# Side-chain replacements in a minibinder against Dde_2170

The target is the UPF0235 protein Dde_2170 from Oleidesulfovibrio alaskensis.

Target sequence: MNDKEYLCPAAQGLWRLKVWAQPGAKHSGIAGLYDGRVRIRLSAPAVDNKANKELIRFVAQLCGVKQNRVRLESGVSSRKKVLLIERDTMPVLDVPETGHQEQPNIAEGDEFHGNARP

Starting binder sequence: DKAEKEIEELAKKAMKSKDSQEAFEYLLIVRFKRFKLEDSSSDKEYKLELLKDDYEFLKRFLERYPDLPKEDKENIEDNLKSIKKQIKELEAQ

All structures and outcomes here are computed predictions, and none has been tested by experiment.

## F35->Y

In helix 2 of the binder, F35 rests against target N68, R71 and P118. The F35->Y variant's predicted affinity stays about level with the starting design, which remains the current lead. Tyrosine keeps the N68 and R71 contacts and hydrogen-bonds to the target's V70 backbone. Lost contacts with target N115, R117 and P118 may offset that gain.

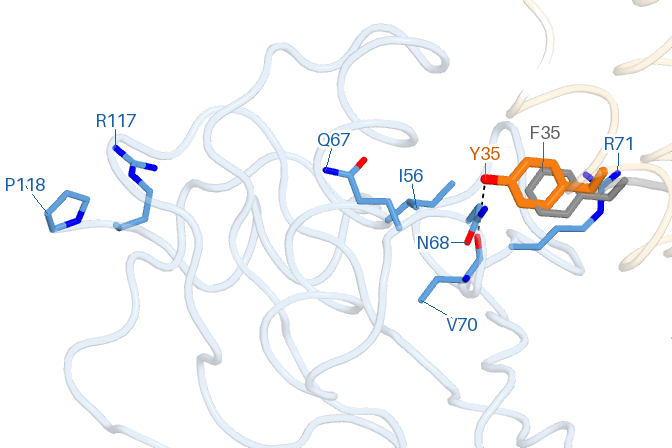
F35->Y near target N68, V70 and R71, with the old side chain gray, the new one orange and target residues blue. Throughout, dashed lines are the polar contacts of just the one model drawn; only those that persist from model to model count as bonds in the text.

## R31->H

Binder R31, in helix 2, lies near the like charge of target R71. R31->H is predicted to weaken binding and is dropped. Easing the repulsion might seem helpful, but the model yields no reliable pose, so contacts cannot explain the result.

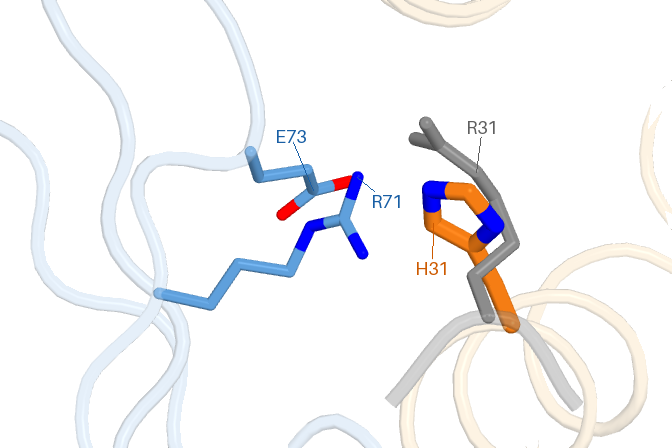
R31->H with target R71 and E73.

## L28->W

L28, also in helix 2, touches target E73 and L84. With L28->W, the binder is expected to bind less avidly, so leucine stays. Tryptophan lies against target A10, R16 and E73 but leaves L84, and binder F35 and E38 lose contacts. The bulky ring probably disturbs the fit along the helix.

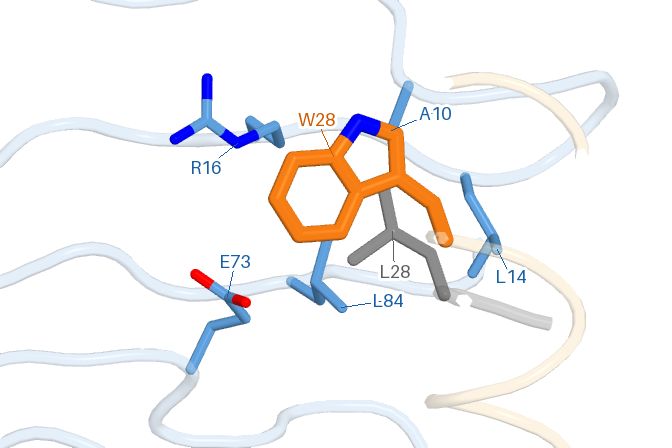
L28->W among target A10, R16, E73 and L84.

## Q86->K

In binder helix 4, Q86 lies along target R117 and hydrogen-bonds to it. The Q86->K variant's computed affinity matches the current lead's, and the replacement is not kept. Lysine only grazes target P118, and binder E38 loses its salt bridge to R117. These links to the target's tail appear dispensable.

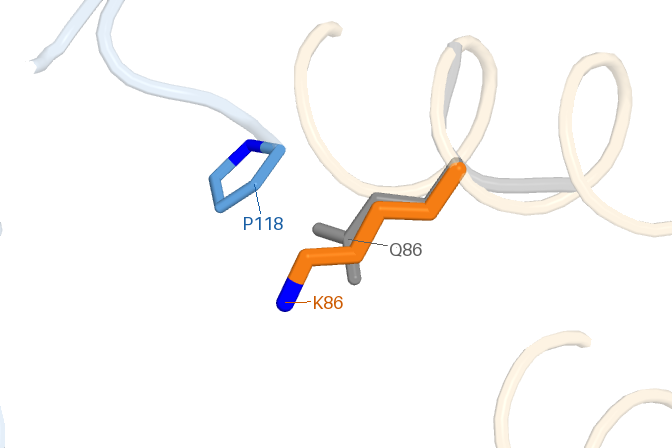
Q86->K near target P118, with the old binder superimposed on the new pose.

## E89->Q

Binder E89, in helix 4, hydrogen-bonds to target N115. E89->Q leaves predicted binding much as it is and is set aside. Glutamine bonds to the same partner, suggesting that the contact needs no charge.

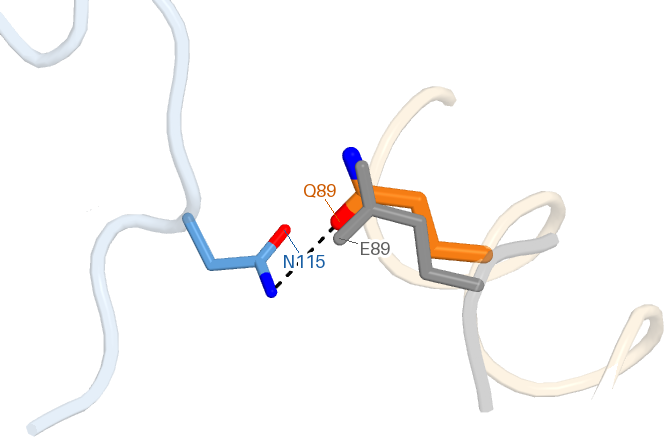
E89->Q beside target N115.

## D78->E

D78, in binder helix 4, has no lasting contact with the target. With D78->E, the binder is predicted to bind more avidly, and this variant becomes the current lead. Glutamate hydrogen-bonds to the backbone of target loop residues G75 and V76, which its extra methylene probably brings within reach. Binder R31 also gains a backbone hydrogen bond with target R71, and binder K36 settles against target E86.

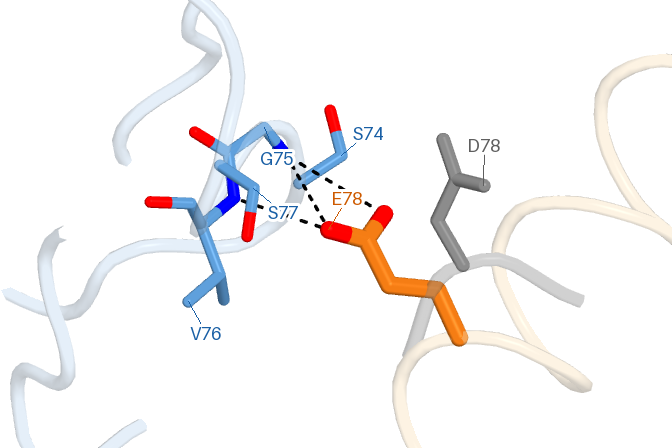
D78->E beside target S74, G75 and V76.

## I29->L

I29, in binder helix 2, sits against target A11. The I29->L variant's modelled affinity stays level with the current lead, so isoleucine remains. Leucine touches both A11 and target L14, but this nonpolar patch seems about equally suited to either isomer.

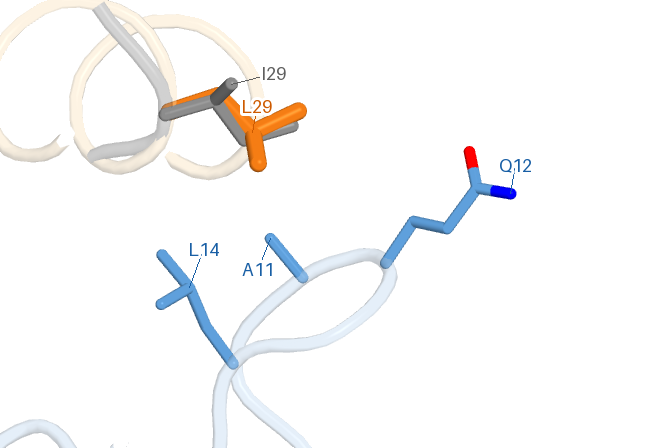
I29->L near target A11 and L14.

## F24->Y

Binder F24, in helix 2, only brushes target R16 and E73. F24->Y is predicted to strengthen binding and joins D78->E in the current lead. The tyrosine hydrogen-bonds to E73. Its hydroxyl likely gives the carboxylate a donor that phenylalanine cannot offer.

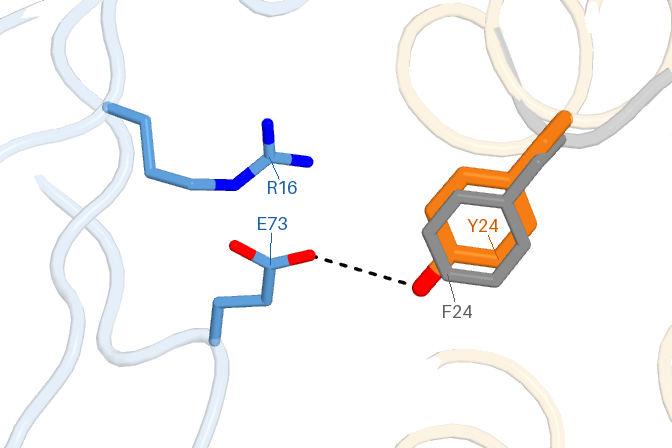
F24->Y with target R16 and E73.

## E78->Y

In the current lead, binder E78 touches target S74 and hydrogen-bonds to the G75 backbone. With E78->Y, the binder is expected to bind far less avidly, and glutamate is retained. Tyrosine leans on target V76 without the backbone bond, and binder Y24 and N79 both lose their hydrogen bonds to target E73. The ring apparently unsettles the neighbouring polar contacts too.

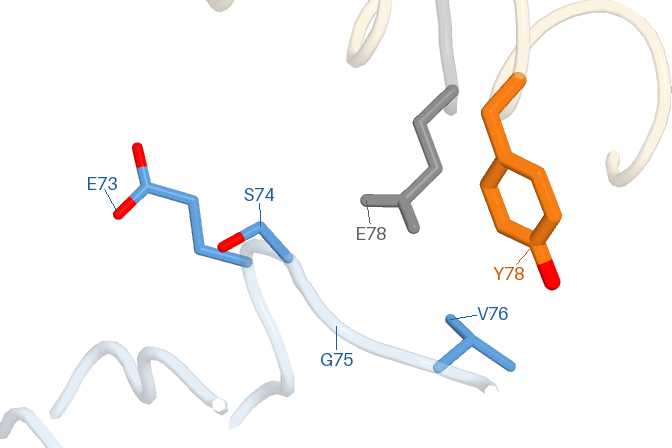
E78->Y beside target E73, S74, G75 and V76.

## E78->R

This trial exchanges the same glutamate, with its contacts to target S74 and G75, for arginine. The E78->R variant's predicted affinity falls below the current lead's, so it is discarded. Arginine finds no stable partner, and both bonds to target E73 vanish again. Taken with aspartate and tyrosine, this suggests that the loop needs a slender hydrogen-bond acceptor of the right length.

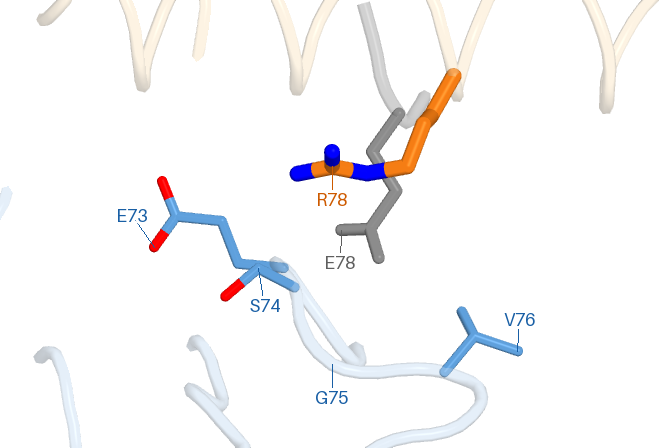
E78->R beside target E73, S74, G75 and V76.

## F35->M

Binder F35 now contacts target N68 and R71. F35->M is predicted to weaken binding greatly and is not adopted. Methionine keeps only R71, and binder R31 loses its backbone bond to that residue. New salt bridges, from binder D39 to target R71 and binder E71 to target R37, do not compensate. Since tyrosine is tolerated, a flat aromatic ring seems to be what matters.

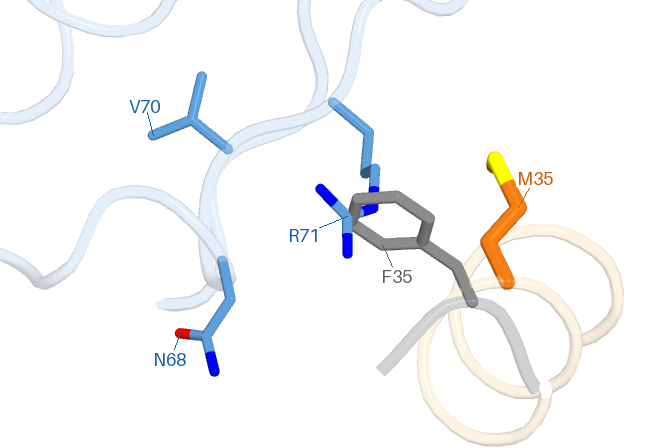
F35->M near target N68, V70 and R71.

## K16->E

K16, in binder helix 1, makes no persistent target contact. With K16->E, the binder is expected to bind much as before, and the current lead stands. Glutamate also stays clear of the target, which probably explains why reversing the charge matters so little.

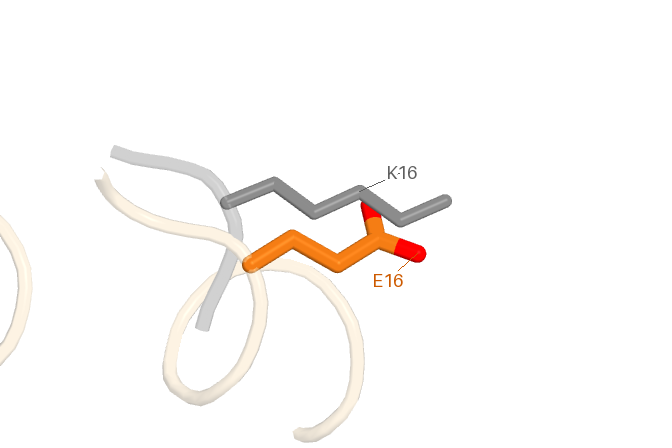
K16->E, with no target residue close enough to be drawn.

## N75->V

Binder N75, in helix 4, now only skims target E73 and S74. The N75->V variant's computed affinity rises above the current lead's, and it takes over that role. Valine fits against S74. A compact nonpolar group may cover this strand residue better than an amide with no steady hydrogen-bond partner.

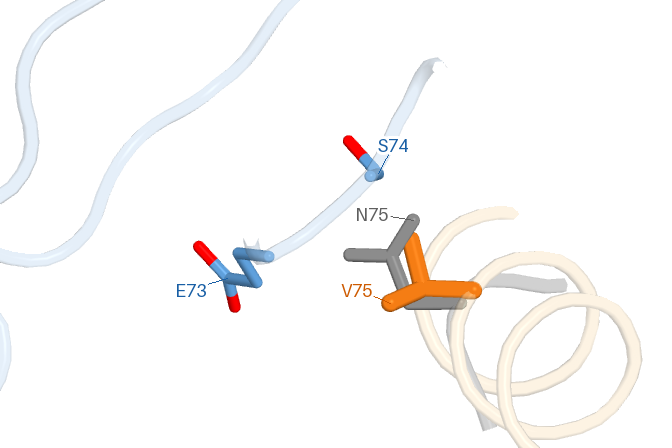
N75->V with target E73 and S74.

## I29->L in the Y24 and V75 background

Binder I29 still touches target A11 when leucine is tried again. I29->L leaves predicted binding essentially unchanged and is not carried forward. Leucine once more adds target L14, supporting the inference that either branched side chain serves.

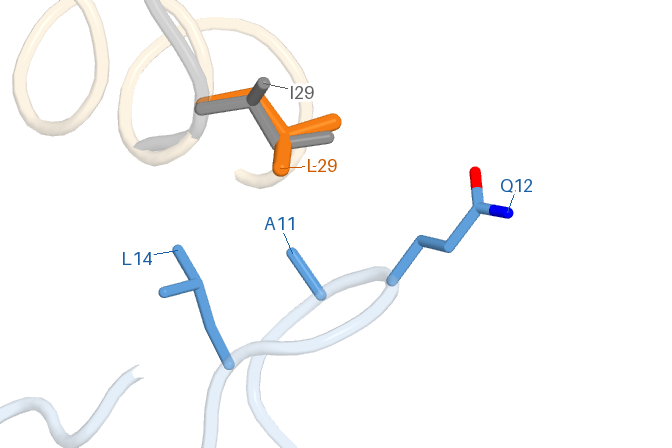
I29->L near target A11, Q12 and L14.

## E25->Q

E25, in binder helix 2, also rests on target A11. With E25->Q, the binder is modelled to bind about as avidly as before, so glutamate stays. Glutamine preserves the contact, which probably depends on shape more than charge.

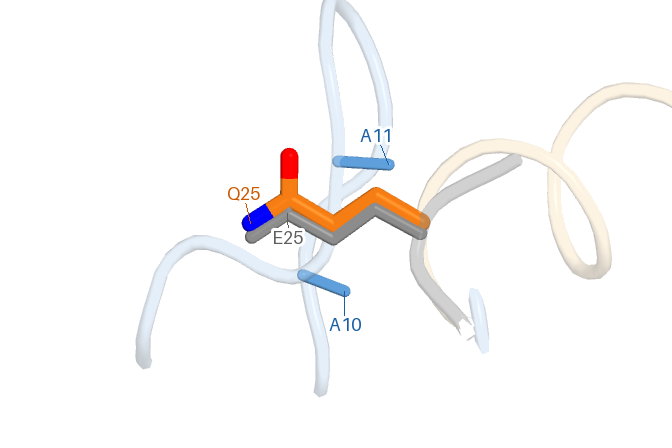
E25->Q beside target A10 and A11.

## F32->L

Binder F32, in helix 2, nestles among target L14, R69, V70, R71, L84 and E86. The F32->L variant's predicted affinity sinks far below the current lead's, and phenylalanine is kept. Leucine reaches only L14 and E86. Binder R31 loses its backbone bond to R71, and binder K36 no longer lies snugly against E86. The smaller side chain probably underfills the site and loosens its neighbours.

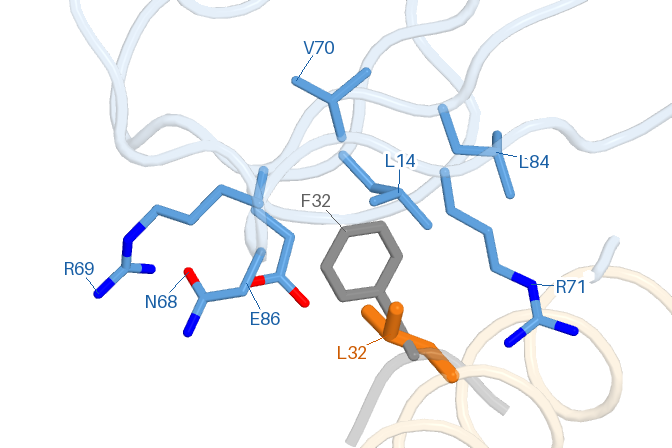
F32->L among target L14, R69, V70, R71, L84 and E86.

## The resulting design

The best design combines F24->Y, N75->V and D78->E. Its interface is modelled with confidence, and it is predicted to bind far better than the starting design.

Final binder sequence: DKAEKEIEELAKKAMKSKDSQEAYEYLLIVRFKRFKLEDSSSDKEYKLELLKDDYEFLKRFLERYPDLPKEDKEVIEENLKSIKKQIKELEAQ

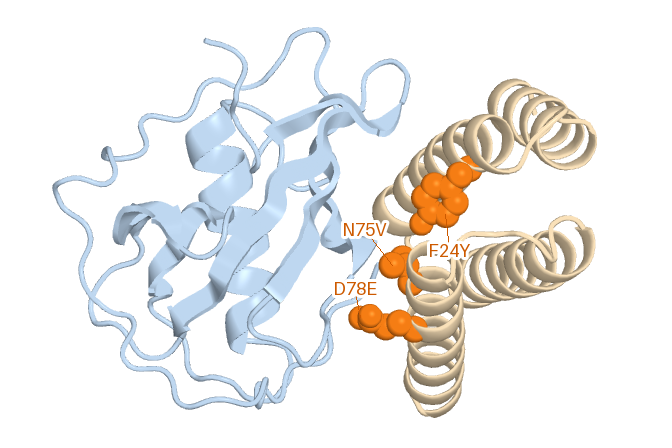
The final complex, with the target pale blue, the binder pale orange and side chains that differ from the start as orange spheres.

## What the target asks of a binder

The predictions favor an aromatic core on binder helix 2: phenylalanine at 32, across the target strands bearing L14, R71 and L84, and phenylalanine or tyrosine at 35, against target N68 and R71. They also prefer leucine to tryptophan at binder position 28, and arginine to histidine at 31 despite the nearby positive charge.

Beside that core, they favor close complements to the target's E73 to V76 segment. The binder supplies a tyrosine donor at 24 for E73, a small nonpolar valine at 75 against S74, and a glutamate at 78 long enough to reach the loop backbone. Binder N79 bonds to the E73 backbone and binder K36 forms a salt bridge with target E86, though neither was varied.

Binder positions 16, 25, 29, 86 and 89 tolerate the replacements tried, with no predicted gain. The changes to avoid, by these predictions, are above all leucine at 32, methionine at 35 and tyrosine at 78, followed by arginine at 78, tryptophan at 28 and histidine at 31.